# Fitting an antibody to a charged helical surface

A surface crowded with glutamate and lysine is comfortable in water. To cover it, a binder must offer something in place of that water: hydrogen bonds, opposite charges, or packing against the carbon stems of long side chains. That is the problem posed by this site on a DUF4754 domain-containing protein from Enterobacterales.

Target sequence: MSTLFIEAFNALLQRYHFAVSGGFTREEQARFTLQKGLESAVVVAYSCEDTDSAVELQKHVKELIDGNAIPQPI

Starting antibody Fv: VH: QVQLVESGGGVVRPGRSLRLSCAASGFTLSDFLMNWVRQAPGKGLEWVAYIRYFRNKKYYRDSVKGRFTISRDDSKNTLYLQMNSLRTEDTAVYYCARLWPSTSSSSSSDDDESVWGLGTTVTVSS VL: DIVMTQSPLSLSVTPGEPASISCRSSQSFLGGGAFRNVDWYLQKPGHSPQLLIYLVSVRASGVPDRFSGSGSGTEYTLKISRVEAEDVGVYYCMQNLHNPYTFGQGTKLEIK

Backbone model:
């Protein structure tokens, strides 16, 4: 992923972990919000013709749809 | 080495039960959405059910709802399919599968492949 | 249920020639193409299925670059630039976004 999309990805993950660990939202809602944020980043990556970043972000969206564990920021 | 091994298939009469097992090695089965997929003789692939990590949510194809139960035993790293009230149309090879490639944002050894077992044969006949 | 319709259902190809298999979904996945959960599998004779392509166009580990996937909306295509004898088997497209997950009918590829 290009630097812009790495930063976007990490910001979304930091928000997710902050919200869940701090008890500010239920994990179900936090997962849904994270998914929607990542989907938006995919659209932006395709608009920029950054296909490699778009594909990497889509892998993470699929992990969320599958209900898999949430990674830490990179 | 990542591997899935099915067992528990057999020949049974309609209305009977079977329990299929799928032993996973080389990965933690409970971290992933896990599937059962079947293939009737000479036919195509048909998805049957899955169980996912988050909240252990289960989904079934309509034709097996209420008859089949997917489950897992995390201590044995094993997936199960309990098949009750079996019908002749349930006759198939049953595969367990991790259909989606593993993605790990922190791992240097990404694995972009699905994992399928060899299948176990279920025959339901009078 | 989302129906995945493959065409052709059977294909006979001379070695070294290209092949193309299409897959049509009964409805579009996430308008605008932001999410693409269409995969391609190959089942060789006597074997379990194996993943070839996921996310419409991403080759799975160990899959030769003569295999490529493309598509959007309701239309998806698997291409083999030069068919080899080892490519014989049945090819399935699959959607894994909406419950229930569904496969295409399969396309049997044979060598002339």
């Amino acid at each position: 992923m290009s630097t812009l999309f790495i930063e976007a990805f990490n910001a979304l993950l930091q928000r997710y972990h902050f919200a869940v660990s701090g008890g500010f939202t239920r994990e179900e809602q936090a997962r849904f919000t994270l998914q929607k944020g990542l989907e938006s980043a995919v659209v932006v990556a395709y608009s920029c013709e950054d296909t490699d970043s778009a594909v990497e972000l889509q892998k993470h969206v699929k992990e969320l749809i599958d209900g898999n564990a949430i990674p830490q920021p990179i | 080495q990542v591997q899935l091994v099915e067992s528990g298939g057999g020949v049974v009469r309609p209305g009977r039960s079977l329990r299929l097992s799928c032993a996973a090695s080389g990965f933690t089965l409970s971290d992933f959405l896990m599937n059962w997929v079947r293939q009737a003789p000479g036919k195509g692939l048909e998805w049957v059910a899955y169980i996912r990590y988050f909240r252990n949510k289960k989904y079934y194809r309509d034709s097996v709802k209420g008859r089949f139960t997917i489950s897992r035993d995390d201590s044995k790293n094993t997936l199960y399919l309990q098949m009750n009230s079996l019908r002749t149309e349930d006759t198939a090879v049953y595969y367990c599968a991790r259909l989606w490639p593993s993605t790990s944002s922190s791992s240097s050894s990404d694995d972009d492949e699905s994992v399928w077992g060899l299948g176990t044969t279920v025959t339901v006949s009078s | 249920d989302i129906v995945m319709t493959q065409s052709p259902l059977s294909l006979s190809v001379t070695p070294g020639e290209p092949a193309s298999i299409s897959c049509r979904s009964s409805q579009s996945f996430l308008g605008g193409g932001a999410f693409r959960n269409v995969d391609w599998y190959l089942q060789k004779p006597g074997h379990s299925p194996q993943l070839l392509i996921y996310l419409v166009s991403v080759r799975a580990s160990g899959v030769p670059d003569r295999f490529s996937g493309s598509g959007s909306g309701t239309e998806y295509t698997l291409k083999i630039s030069r068919v080899e004898a080892e490519d014989v088997g049945v090819y399935y497209c699959m959607q894994n976004l909406h419950n229930p997950y569904t496969f295409g009918q399969g396309t049997k590829l044979e060598i002339k």

All structures and binding outcomes here are computed predictions, not measurements. Binder residues are marked HC (heavy chain) or LC (light chain), unmarked residues belong to the target, and numbering is sequential along each chain.

At the start, the HC covers the target loop G67 to A69 and nearby helical residues, while the LC lies along the helix from V55 to I65. Each trial mutates the best design so far, the incumbent.

## Trial 1: HC F54->V and LC A34->E

Q: Is this variant predicted to bind more tightly than the incumbent?

A: No, far more weakly. HC F54 rests against E27, E28 and R31 and shares a backbone hydrogen bond with G67, while the LC A34 backbone bonds to Q58. Valine may be too short to replace the ring, but the variant has no reliable pose, and either mutation could be responsible.

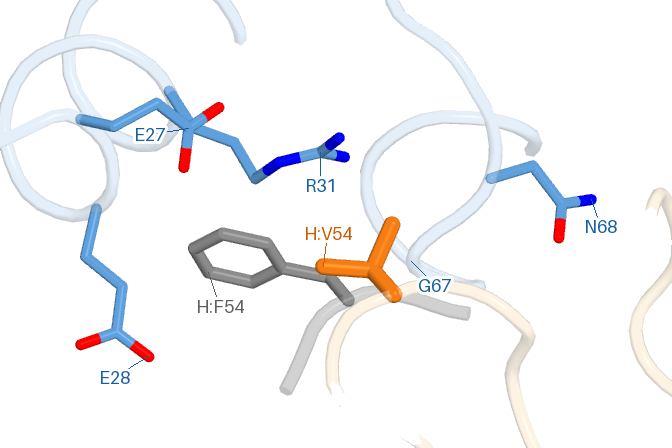
HC F54->V near E27, E28, R31 and G67, with the old side chain gray, the new one orange and target residues blue. The close-ups each come from a single predicted structure, whose polar contacts are dashed; a bond that most other predictions lack is treated as absent in the text.

## Trial 2: HC F32->S and LC N96->W

Q: Is this variant expected to be a poorer binder than the incumbent?

A: Yes, poorer. HC F32 only grazes N68, but LC N96 hydrogen-bonds to K62. Tryptophan is bulky and lacks asparagine's accepting oxygen, a plausible cost, although the new arrangement is uncertain.

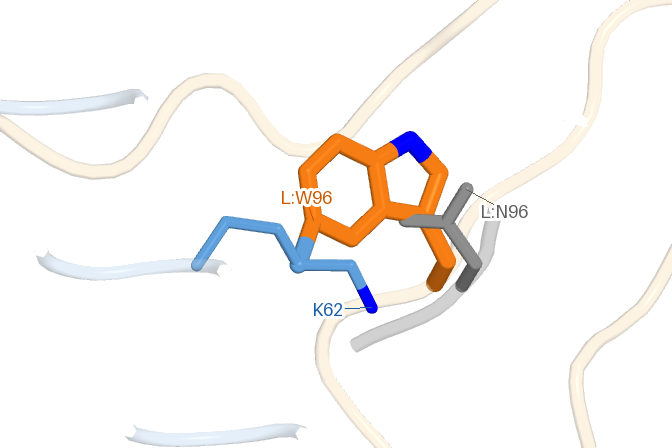
LC N96->W beside K62.

## Trial 3: HC R52->A and HC Y53->H

Q: Do these mutations improve the modelled fit?

A: No, predicted binding worsens greatly. HC R52 lies against D66, and HC Y53 against N68 and A69. Shrinking both probably removes support around the target loop, and no dependable pose emerges.

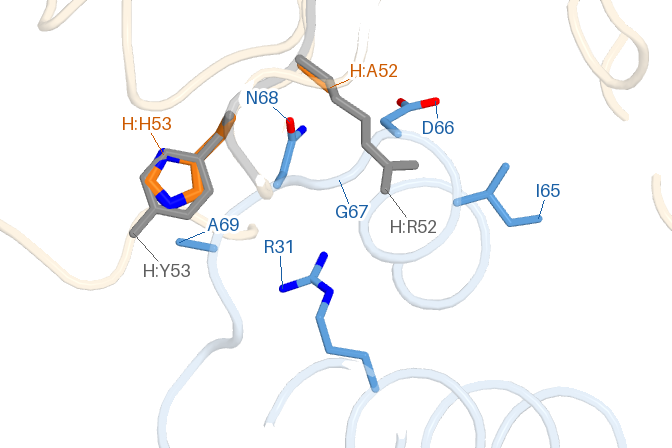
HC R52->A and HC Y53->H near D66, N68 and A69.

## Trial 4: HC D31->N and HC W100->N

Q: Does this pair tighten predicted binding?

A: Yes, and it becomes the incumbent. HC D31 merely brushes N68 and A69, whereas HC N31 settles against A69 with a backbone-to-backbone hydrogen bond. HC N100 gives up tryptophan's packing on K62, and LC F35 picks up E39. Removing a negative charge near an acidic surface may help the loops meet, though neither mutation is tested alone.

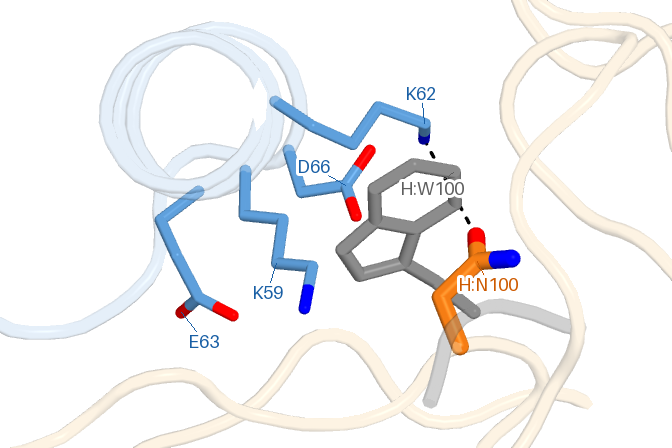
HC W100->N near K59, K62, E63 and D66.

## Trial 5: HC F54->L and HC S105->D

Q: Is the predicted result a poorer binder?

A: Yes. HC L54 keeps E27, R31 and the backbone bond to G67, but loses the ring's contact with E28. HC position 105 makes no lasting contact either way. Reduced packing may explain the drop, though the added charge could contribute.

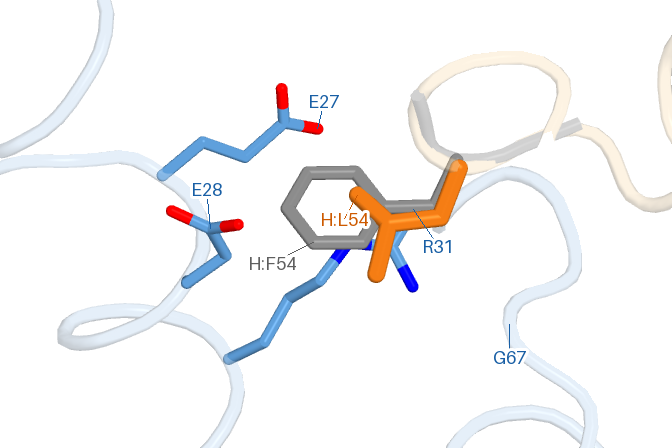
HC F54->L among E27, E28, R31 and G67.

## Trial 6: HC N31->H and LC L55->R

Q: Does complementarity improve?

A: No, computed binding is far worse. In the incumbent, HC N31 bonds to A69, and LC L55 sits against Q58, K59 and K62. Arginine could be repelled by those lysines, but there is no trustworthy pose to confirm it.

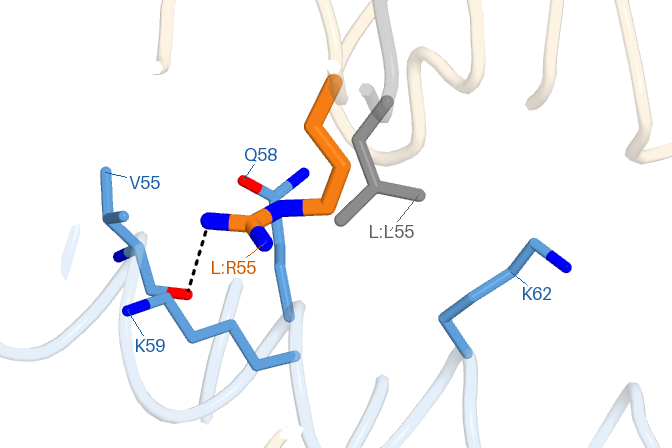
LC L55->R near V55, Q58, K59 and K62.

## Trial 7: HC F54->Y and HC S102->Y

Q: Is tighter binding expected with these tyrosines?

A: No, much weaker binding. One adds a hydroxyl to the ring lying against E27, E28 and R31. The other replaces a small serine that skims E63. Crowding is possible at either spot, but the variant cannot be placed with confidence.

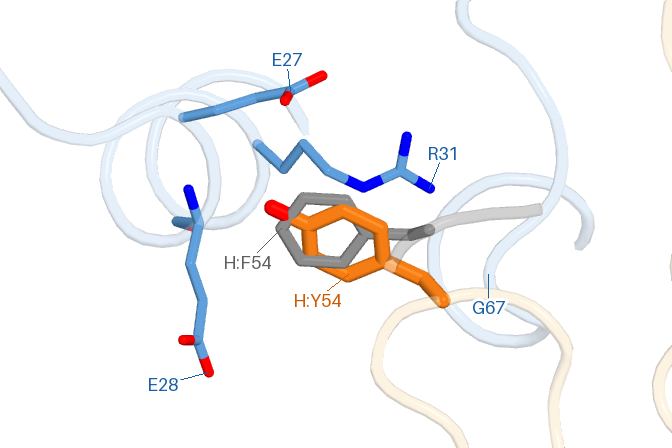
HC F54->Y beside E27, E28, R31 and G67.

## Trial 8: HC S102->T and LC G32->I

Q: Is this a poorer binder in the prediction?

A: No, a better one, and both mutations carry forward. The mutated residues' contacts do not explain why: HC T102 still only skims E63, and LC position 32 still has no steady partner. Elsewhere, HC T103 gains packing against H60, HC D112 forms a salt bridge with K59, and LC F35 leaves E39. The benefit may come through loop shape.

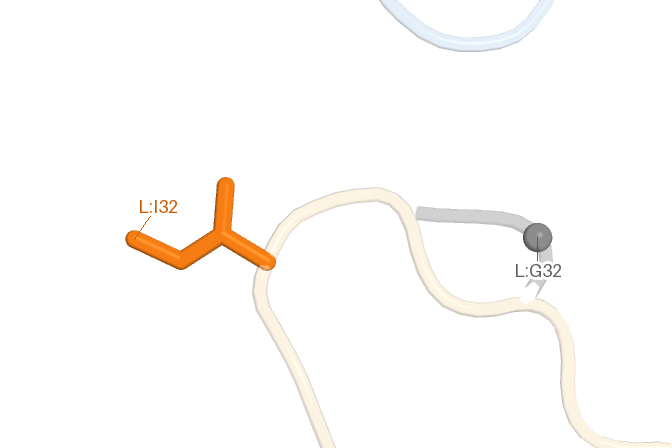
LC G32->I, with the old binder laid onto the new pose and no target residue close enough to draw.

## Trial 9: HC L33->A, HC R55->G and HC T103->S

Q: Do these smaller residues fit the target better?

A: No, predicted binding falls sharply, with no credible pose. In the incumbent, HC L33 rests on D66 and bonds through its backbone to N68, HC R55 forms a salt bridge with E28, and HC T103 engages K59, H60 and E63. Losing leucine's bulk and arginine's charge together is a likely cost.

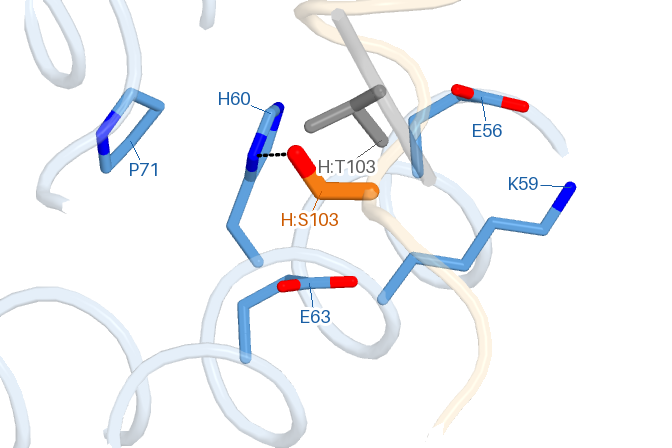
HC T103->S near K59, H60 and E63.

## Trial 10: HC F32->Y, HC T103->S and LC Y54->W

Q: Is this variant predicted to hold the target more tightly?

A: Yes, and it takes over as the incumbent. HC Y32 keeps the contact with N68. HC S103 retains the hydrogen bonds to H60 and E63 but leaves K59, and the HC D112 salt bridge disappears. In the framework, LC W54 reaches K62 as well as K59.

A broad indole suits lysine stems and may offset those losses, though the credit cannot be divided. HC T103->S also appears in trial 9, which suggests that its companions caused the trouble there.

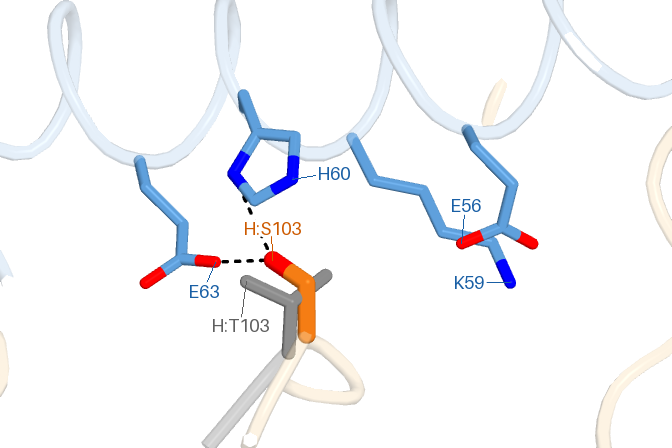
HC T103->S beside E56, K59, H60 and E63.

## Trial 11: HC Y32->L, HC L33->A and HC F54->Y

Q: Should we expect a poorer binder?

A: Yes, far poorer. The replaced residues touch N68, D66 and G67 respectively, so the whole grip on that stretch may be disturbed. Without a reliable pose, the cause stays open.

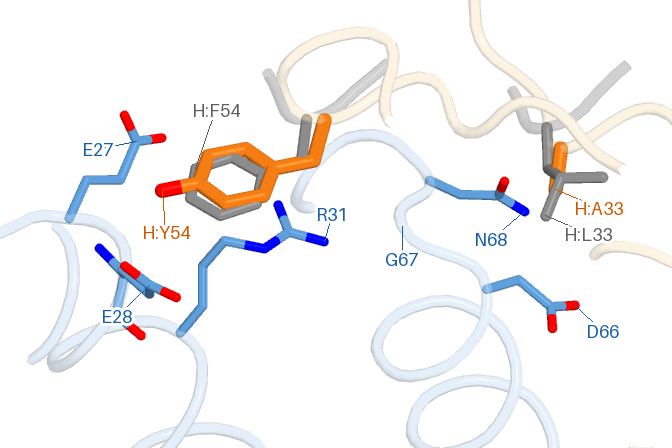
HC F54->Y and HC L33->A near E28, R31, D66, G67 and N68.

## Trial 12: HC R52->W and LC V58->M

Q: Do these larger side chains improve complementarity?

A: No, modelled binding is much worse. HC R52 loses its positive charge beside D66, and LC V58, which touches V55, grows longer. Either charge or crowding could matter, and the new contacts are unresolved.

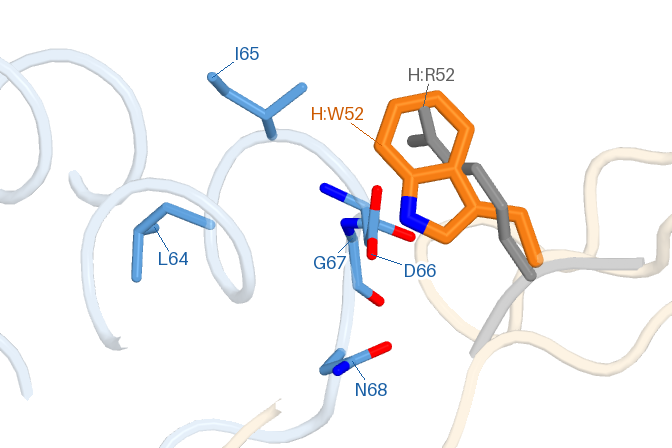
HC R52->W near I65, D66 and G67, with the variant laid onto the earlier design's pose.

## Trial 13: HC N31->D, HC N100->E and LC N96->R

Q: Do these charged residues tighten computed binding?

A: No, they weaken it greatly, leaving no convincing pose. HC N31, which bonds to A69, reverts to aspartate. HC E100 puts an acid where asparagine brushes K62 and D66, and LC R96 replaces a hydrogen-bond partner of K62 with a positive charge. Repulsion between like charges is a reasonable guess.

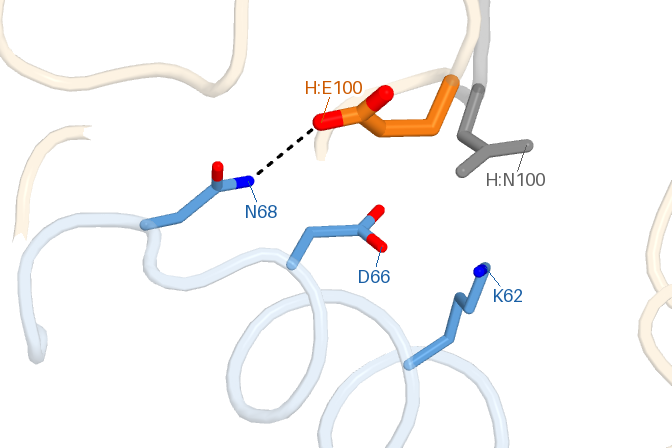
HC N100->E near K62, D66 and N68.

## Trial 14: HC N100->H, LC F35->Q and LC N96->E

Q: Is this variant a poorer predicted binder than the incumbent?

A: Yes. HC H100 gains packing on K62 and a hydrogen bond to D66, but LC Q35 abandons phenylalanine's contacts with Q58, V61, K62 and I65 and only grazes E39. LC E96 keeps the backbone bond to K62 while losing the side-chain one. Amid some gains elsewhere, HC S103 loses a bond to E63. Uncovering hydrophobic V61 and I65 may outweigh the new contacts.

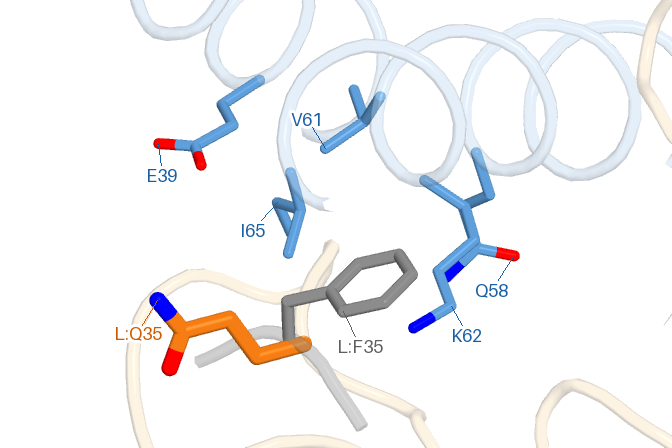
LC F35->Q near E39, Q58, V61, K62 and I65.

## Trial 15: HC R52->Q and HC F54->Y

Q: Does this pair make a better-matched interface?

A: No, predicted binding worsens. Both positions keep their packing and add hydrogen bonds, HC Q52 to the D66 backbone and HC Y54 to E27 and the E28 backbone. However, HC N31 loses its hold on A69. That loss, or the missing charge beside D66, may cost more than the new bonds return.

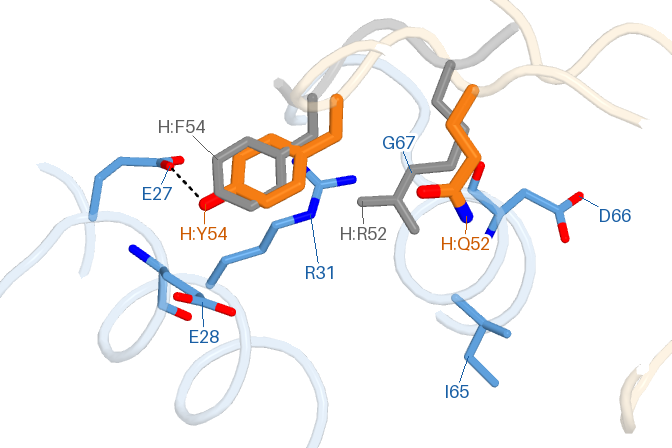
HC F54->Y and HC R52->Q near E27, E28, R31, D66 and G67.

## What this target wants

The best design comes from trial 10. It carries HC D31->N, HC F32->Y, HC W100->N, HC S102->T, HC T103->S, LC G32->I and LC Y54->W. Its predicted binding is far better than the starting design's, with moderate confidence in the modelled interface.

Final sequence: VH: QVQLVESGGGVVRPGRSLRLSCAASGFTLSNYLMNWVRQAPGKGLEWVAYIRYFRNKKYYRDSVKGRFTISRDDSKNTLYLQMNSLRTEDTAVYYCARLNPTSSSSSSSDDDESVWGLGTTVTVSS VL: DIVMTQSPLSLSVTPGEPASISCRSSQSFLGIGAFRNVDWYLQKPGHSPQLLIWLVSVRASGVPDRFSGSGSGTEYTLKISRVEAEDVGVYYCMQNLHNPYTFGQGTKLEIK

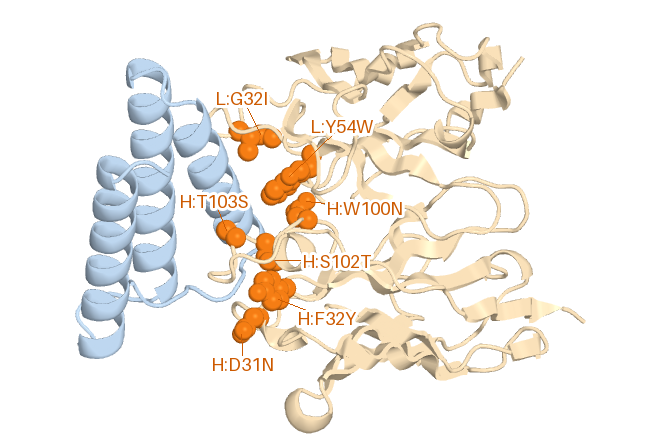
The final complex, with the target pale blue, the binder pale orange and side chains that differ from the start as orange spheres.

Every trial combines mutations, so preferences at single positions are inferences. Around the target loop, the predictions favor backbone hydrogen bonds from HC N31, HC L33 and HC F54, aromatic rings at HC positions 32, 53 and 54, and positive HC R52 and HC R55 beside D66 and E28.

Along the helix, they favor hydrophobic cover from LC F35 over V61 and I65, and from LC W54 and LC L55 over the lysine stems. The polar groups are met by LC N96, an acceptor for K62, and by a small hydroxyl residue at HC position 103 for H60 and E63.

The predictions argue against trimming HC L33, replacing HC R52 or HC F54, making LC F35 polar, or adding arginine beside K59 and K62. They favor keeping the existing packing and backbone pairing over trading them for extra side-chain hydrogen bonds.